Student: The target is a bacteriocin immunity protein from Streptococcus: MMGIKWFSGGKERREAALPIFEELIASMANDRKKEPLKALLVKYRQELKTSGTSTPFIFNQMNIELVKVMADNHIVLSKEQSDLFKALQQLSAIRYGYY

The starting nanobody is: EVQLVESGGGLVQPGGSLRLSCAASGRTSSIYQMAWYRQAPGKGRELVAGILIGGDIVYADSVKGRFTISRDNAKNTLYLQMNSLRPEDTAVYYCVADSSGFGFGLFVNNNFDLYWGQGTLVTVSS

Predicted structure:
């Protein structure tokens, strides 16, 4: 029985998320400081396009790597980029199971 | 609804050590991840160290090996042990708590679910 524990919209979330990835990647096209972040977004965009892995799992793995890349490279997001990442947050709909 | 109070800052000579504390109060059950940021005069805030959702720890390259972040869950207190301090570590250090429940919430500029302390000044000077 597919989807019983996970009433998802995983396909819908994936379809909504891909344009946001494209906008983020484009916003970093000539920003050398953000190149490691762009590379990460390209990697996970591909994961979303091709993977049978659930969308929430892909977002969780990306979050861990995002924080490390941003801290290691002292990345500061523009307002536009922050708004796009917030939109991705909303689409993930994943909250960790803590209070 | 979450209040954060930092302490432990002060004046220290190069090579010295300090331990910062951040006491959290209020709706602490809604905190998913915590971090230390710092802001040197004339510069933007930068992440120093964080304990992320799931327990992973991250450090800025400039402090790796010298600073240790830790958390005492029973006391709702975040710590930063700072060893081998350098003049470039001079900054106001801020404790940050994220209640958004999303992994990259610490880096979203307009995240209303971030709570900041008032900061504690660390000065490293001869």
């Amino acid at each position: 029985m597919m989807g019983i524990k996970w009433f998802s919209g995983g396909k819908e979330r994936r379809e909504a998320a891909l344009p946001i990835f494209e906008e983020l990647i484009a916003s970093m096209a000539n920003d050398r400081k953000k190149e490691p972040l762009k590379a990460l977004l390209v990697k996970y965009r591909q994961e979303l396009k091709t993977s049978g892995t659930s969308t929430p799992f892909i977002f969780n793995q990306m979050n861990i790597e995002l924080v490390k890349v941003m801290a290691d490279n002292h990345i500061v997001l523009s307002k536009e980029q922050s708004d796009l990442f917030k939109a991705l947050q909303q689409l993930s709909a994943i909250r960790y199971g803590y209070y | 609804e979450v209040q954060l109070v930092e302490s432990g800052g002060g004046l220290v000579q190069p090579g010295g050590s300090l331990r910062l504390s951040c006491a959290a109060s209020g709706r602490t059950s809604s905190i998913y991840q915590m971090a230390w940021y710092r802001q040197a005069p004339g510069k933007g805030r930068e992440l120093v160290a964080g304990i992320l959702i799931g327990g992973d720890i991250v450090y800025a390259d400039s402090v790796k090996g010298r600073f240790t972040i830790s958390r005492d869950n029973a006391k709702n207190t975040l710590y930063l042990q700072m060893n081998s301090l350098r003049p470039e570590d001079t900054a106001v250090y801020y404790c940050v708590a994220d209640s958004s429940g999303f992994g990259f919430g610490l880096f979203v500029n307009n995240n209303f679910d971030l709570y900041w302390g008032q900061g504690t000044l660390v000065t490293v000077s001869s």

All structures and effects on binding here are computed, not measured.

With each chain numbered sequentially, say whether Y32M, in the nanobody's CDR1, raises binding.

Tutor: The start has no reliable pose, so Y32's contacts are unknown. Predicted binding is flat, and the mutant can't be placed either. The start remains the parent, our best design so far.

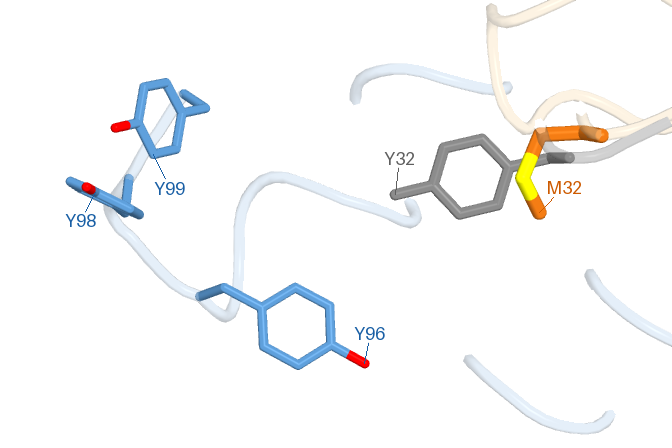
Y32M is shown with the old side chain gray, the new one orange, and target Y96, Y98 and Y99 blue. Throughout, dashed lines are the polar contacts of just the one model drawn; the description keeps to bonds found in a majority of the models.

Student: S30, also in CDR1, has no known partner. Does S30F bind less well than the parent?

Tutor: Yes, it is predicted to. With the pose still uncertain, no contact explains why.

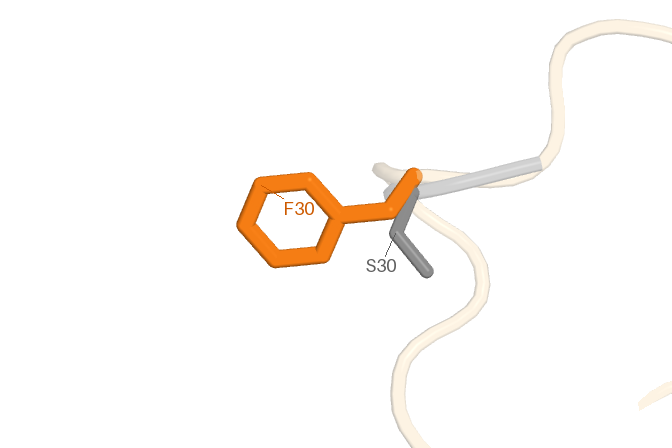
S30F is shown with no target residue close enough to draw.

Student: Back at the unplaced Y32, does Y32N enhance binding?

Tutor: No, modelled binding is essentially unaltered, and the pose stays unresolved.

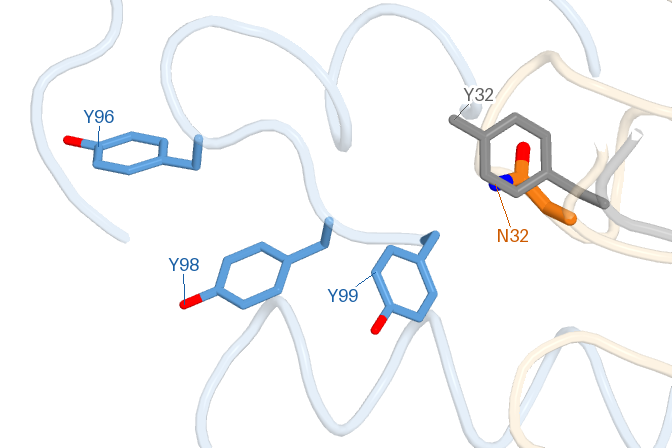
Y32N is shown with target Y96, Y98 and Y99.

Student: S100, in CDR3, also lacks assignable contacts. What does S100G do to affinity?

Tutor: It lowers predicted affinity. Glycine may loosen the loop, but without a trustworthy pose that is a guess.

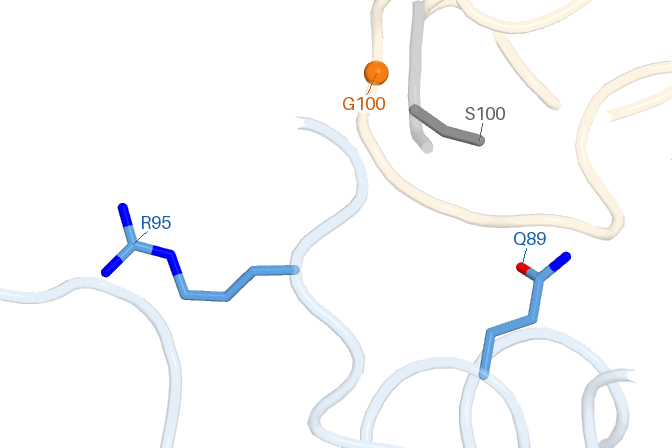
S100G is shown with target Q89 and R95.

Student: CDR3's N109 has no known contacts either. Say whether N109E raises binding.

Tutor: It does in the prediction, and this mutant becomes the parent. A pose emerges, with E109 against target V76 and hydrogen-bonded, backbone to backbone, with target L77. Asparagine has the same backbone, so glutamate's charge or reach may help settle the loop.

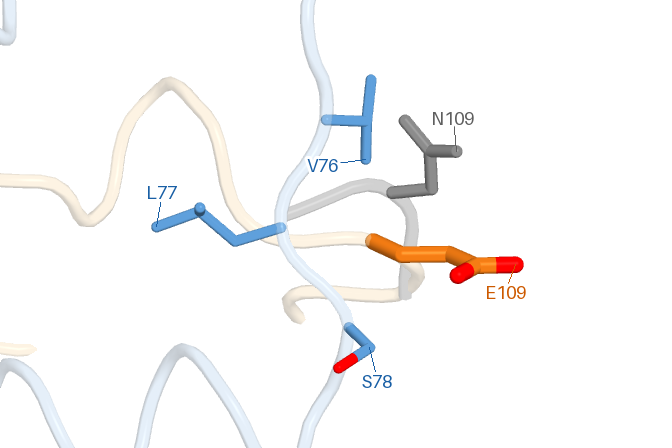
N109E is shown with target V76, L77 and S78.

Student: D56, in CDR2, grazes target I64. Does D56M bind less well than the parent?

Tutor: No, it is predicted to bind better, and it is kept. M56 rests against target I64 and V67, a hydrophobic helix surface that probably suits methionine better than a charged aspartate.

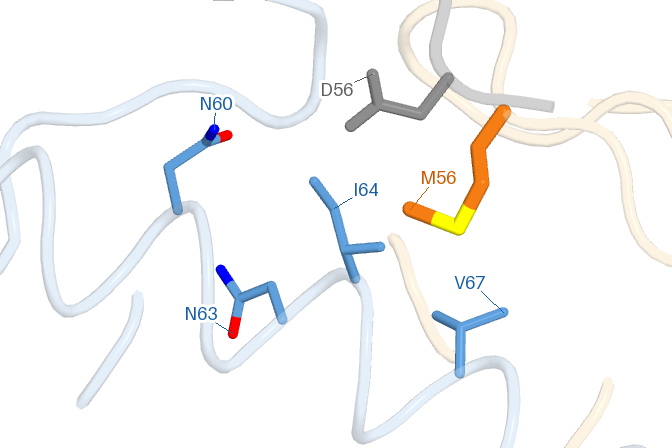
D56M is shown with target N63, I64 and V67.

Student: CDR3's F104 nestles among target N63, L66, V67, M70, L77 and F85. Does F104N enhance binding?

Tutor: No, it sharply reduces predicted binding, and the pose becomes unreliable. A small polar amide probably can't fill that largely hydrophobic pocket.

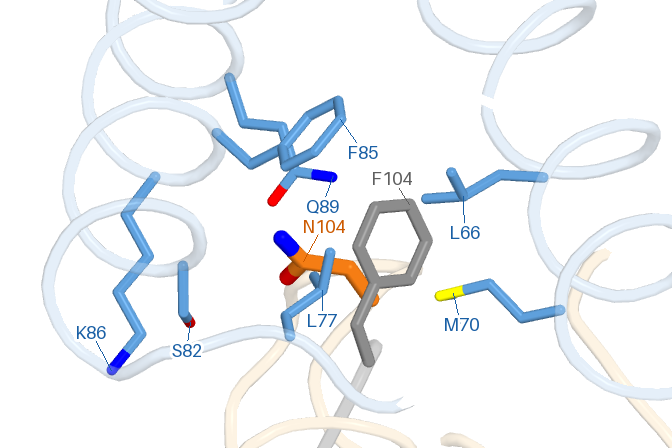
F104N is shown with target L66, M70, L77 and F85.

Student: Nearby, the nanobody's G101 brushes target Q89. What does G101H, together with F104P in that pocket, do to affinity?

Tutor: The pair lowers computed affinity. H101 makes a backbone hydrogen bond to target Q89, while P104 retains only L66 and M70. The pose shifts: nanobody I53 gains target V67, M56 trades target I64 for K68, and V58 replaces L47 against target A71. Losing the ring plausibly hurts, but neither substitution is isolated.

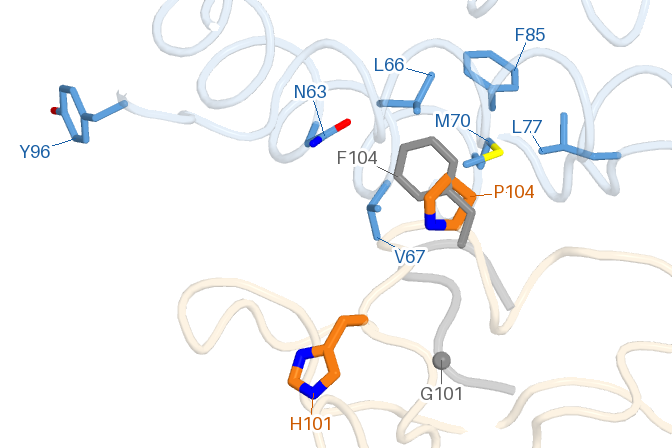
G101H and F104P are shown with target L66, V67, M70 and F85.

Student: CDR3's F107 lies against target V67, M70 and A71, and its backbone bonds to L77's. Say whether F107R raises binding.

Tutor: It doesn't; predicted binding falls steeply, leaving no dependable pose. Arginine probably brings a charge that this nonpolar patch can't accommodate.

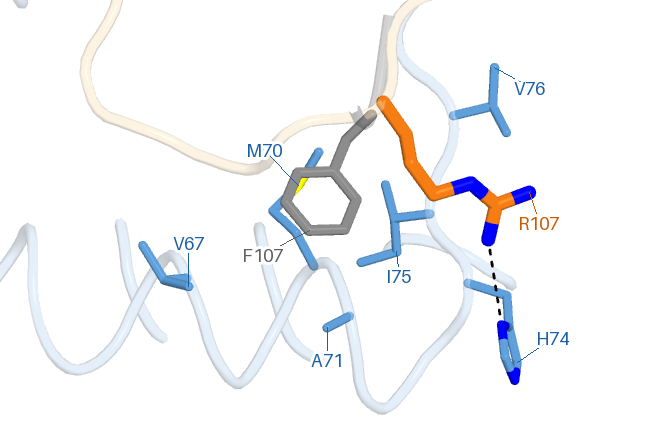
F107R is shown with target V67, M70 and A71.

Student: CDR3's F102 leans on target S82, F85 and K86. Does F102S bind less well than the parent?

Tutor: Yes, less well in the model. S102 keeps only target K86, though nanobody V108 gains target L77. Serine may give up packing without enough in return.

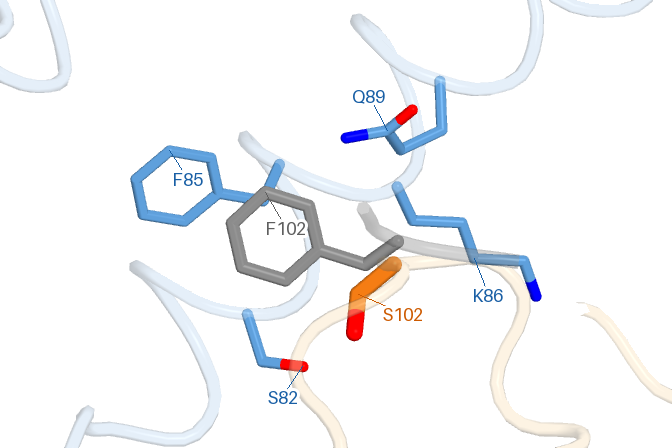
F102S is shown with target S82, F85 and K86.

Student: Does F102Q, replacing that same ring, enhance binding?

Tutor: Yes, it enhances predicted binding and joins the parent. Q102 only skims target K79, S82 and K86, and nanobody M56 loses target V67. However, nanobody G101 and G103 gain backbone hydrogen bonds to target K86 and S82, respectively. The benefit may come from reseating the loop in a way serine doesn't.

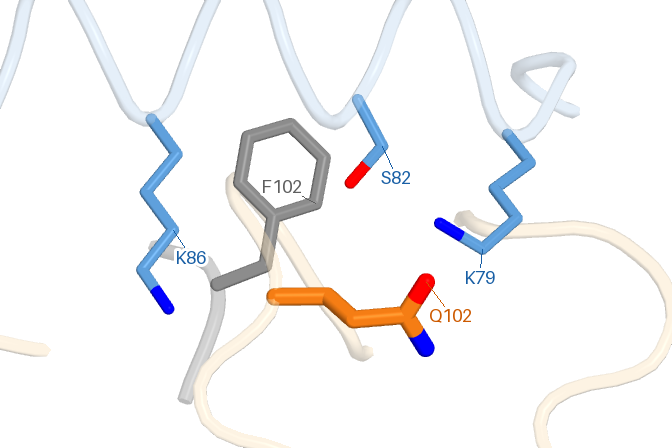
F102Q is shown with target K79, S82 and K86.

Student: Given Q102's light contacts and F104's pocket, what do Q102D and F104G together do to affinity?

Tutor: They greatly lower expected affinity, and no convincing pose remains. An emptied pocket would fit the F104N result, but the aspartate may contribute too.

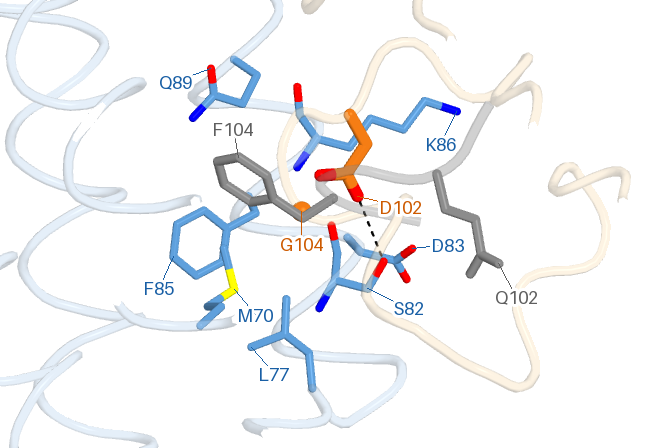
Q102D and F104G are shown with target M70, L77, S82 and F85.

Student: CDR3's V108 sits against target S82. Say whether V108Y raises binding.

Tutor: It doesn't; modelled binding drops sharply. Y108 touches target S78, K79 and S82, and nanobody G103 gains a bond to S82's backbone, but nanobody E109 loses target S78. The bulky ring may disturb its neighbour, so extra contacts needn't mean a better fit.

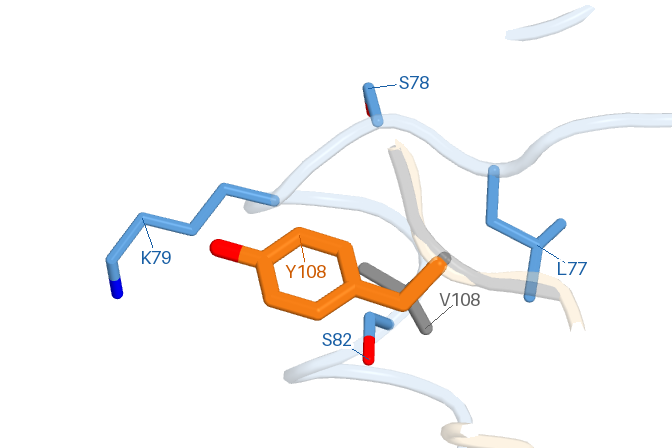
V108Y is shown with target S78, K79 and S82.

Student: Nanobody G101 and G103 have those backbone bonds to target K86 and S82. Does a mutant with G101S and G103N bind less well than the parent?

Tutor: Yes, far less well by prediction. Both bonds disappear, with S101 just grazing target K86 and N103 resting on target Q89. The loop probably sits differently, though either substitution could be responsible.

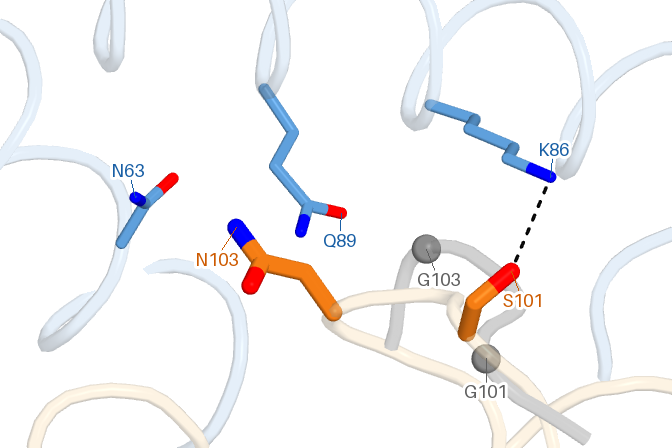
G101S and G103N are shown with target N63, K86 and Q89.

Student: Does G101W alone, at the glycine bonded to target K86, enhance binding?

Tutor: No, it greatly reduces computed binding, and the nanobody can't be placed reliably. Tryptophan may be too bulky for this stretch of loop.

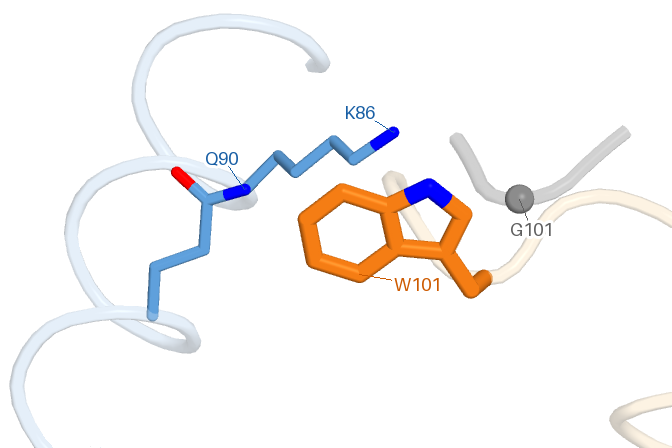
G101W is shown with target K86 and Q90.

Student: Nanobody E109 now touches target S78 and keeps its backbone bond with L77. What does E109I do to affinity?

Tutor: It lowers predicted affinity severely, and the pose turns uncertain. A branched, nonpolar side chain may be poorly suited beside this target loop.

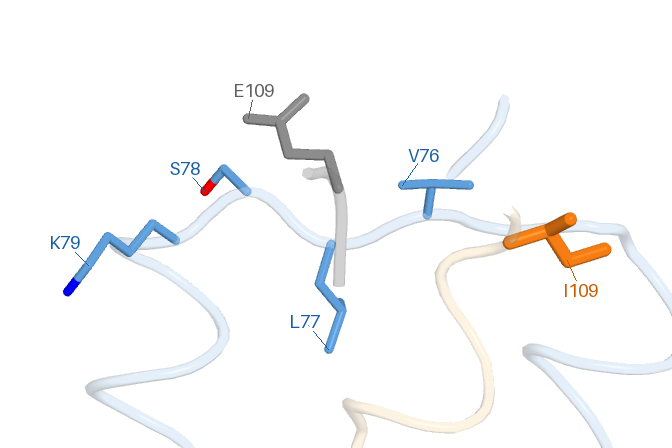
E109I is shown with target V76, L77, S78 and K79.

Student: Q33, in CDR1, makes no consistent target contact. Say whether Q33N raises binding.

Tutor: It doesn't; predicted binding is much weaker. N33 has no steady partner either, while nanobody Q102 gains a hydrogen bond to target S82 and E109 gains target V76. These contacts don't explain the loss. Perhaps Q33 supports the nanobody's own loops.

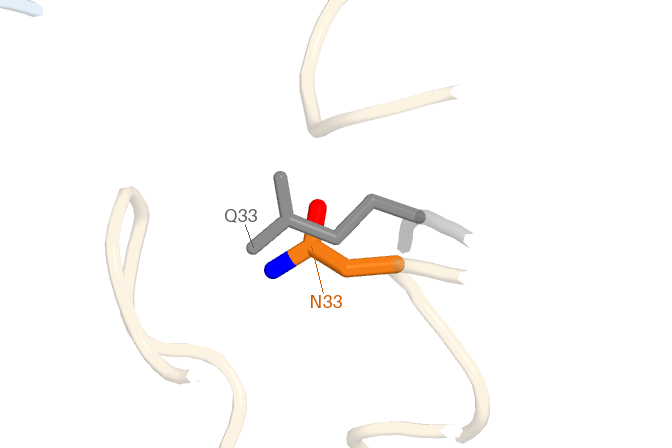
Q33N is shown with no target residue close enough to draw.

Student: Returning to E109, beside target L77 and S78, does E109Q bind less well than the parent?

Tutor: Yes, much less well in the model, with no settled pose. Glutamine is nearly glutamate's shape but neutral, like asparagine and isoleucine, which suggests the negative charge matters. Target K79 is nearby, although no salt bridge to it is predicted.

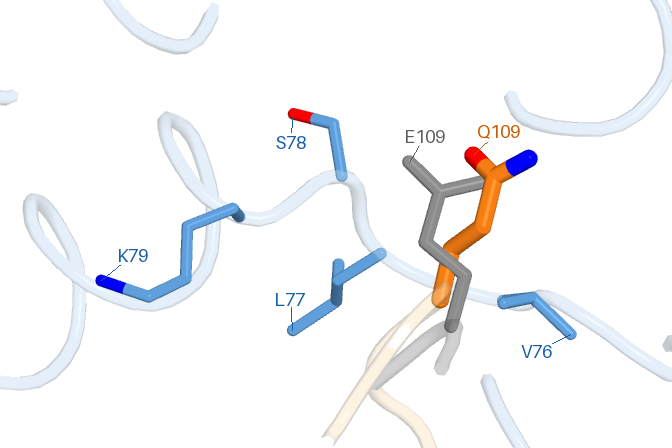
E109Q is shown with target V76, L77, S78 and K79.

Student: At the glycines bonded to target K86 and S82, do G101N and G103A together enhance binding?

Tutor: Yes, they enhance predicted binding, and both are kept. The backbone bonds survive, N101 adds a hydrogen bond to target K86, and A103 tucks against target F85 and K86. These modest side chains seem to add contact without unseating the loop, though neither can be credited alone.

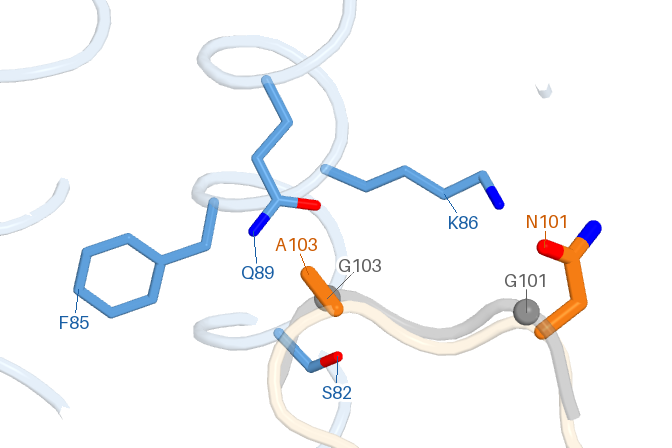
G101N and G103A are shown with target S82, F85 and K86.

Student: Which design is best overall?

Tutor: That one, carrying D56M, G101N, F102Q, G103A and N109E. It is predicted to bind far better than the start, with a confidently modelled interface: EVQLVESGGGLVQPGGSLRLSCAASGRTSSIYQMAWYRQAPGKGRELVAGILIGGMIVYADSVKGRFTISRDNAKNTLYLQMNSLRPEDTAVYYCVADSSNQAFGLFVENNFDLYWGQGTLVTVSS

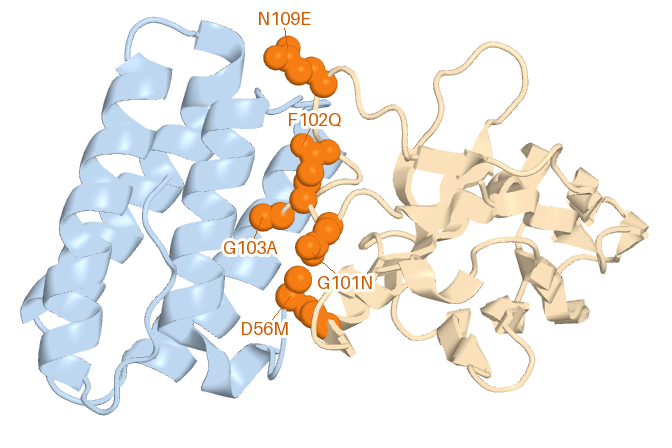
The final complex shows the target pale blue, the nanobody pale orange, and side chains differing from the start as orange spheres.

Student: What does this target want from a binder?

Tutor: The predictions favor a hydrophobic core in CDR3: aromatic F104 among target L66, V67, M70, L77 and F85, and F107 over V67, M70 and A71. Nonpolar nanobody L47, L52, M56 and V58 extend that cover along the target helix bearing I64, V67 and A71. Framework D61 forms a salt bridge with target K68 but lies near the like-charged D72, and its value is untested.

Around the core, they favor backbone hydrogen bonds, from nanobody F107 and E109 to target L77, N101 to target K86, and A103 to target S82. Among the residues tried, that goes with glutamate at 109, glutamine at 102, and asparagine at 101 paired with a small alanine at 103.

They disfavor losing either core ring, neutralizing E109, putting bulky aromatics at 101 or 108, and pairing S101 with N103. They also disfavor shortening nanobody Q33, even though it has no steady contact with the target.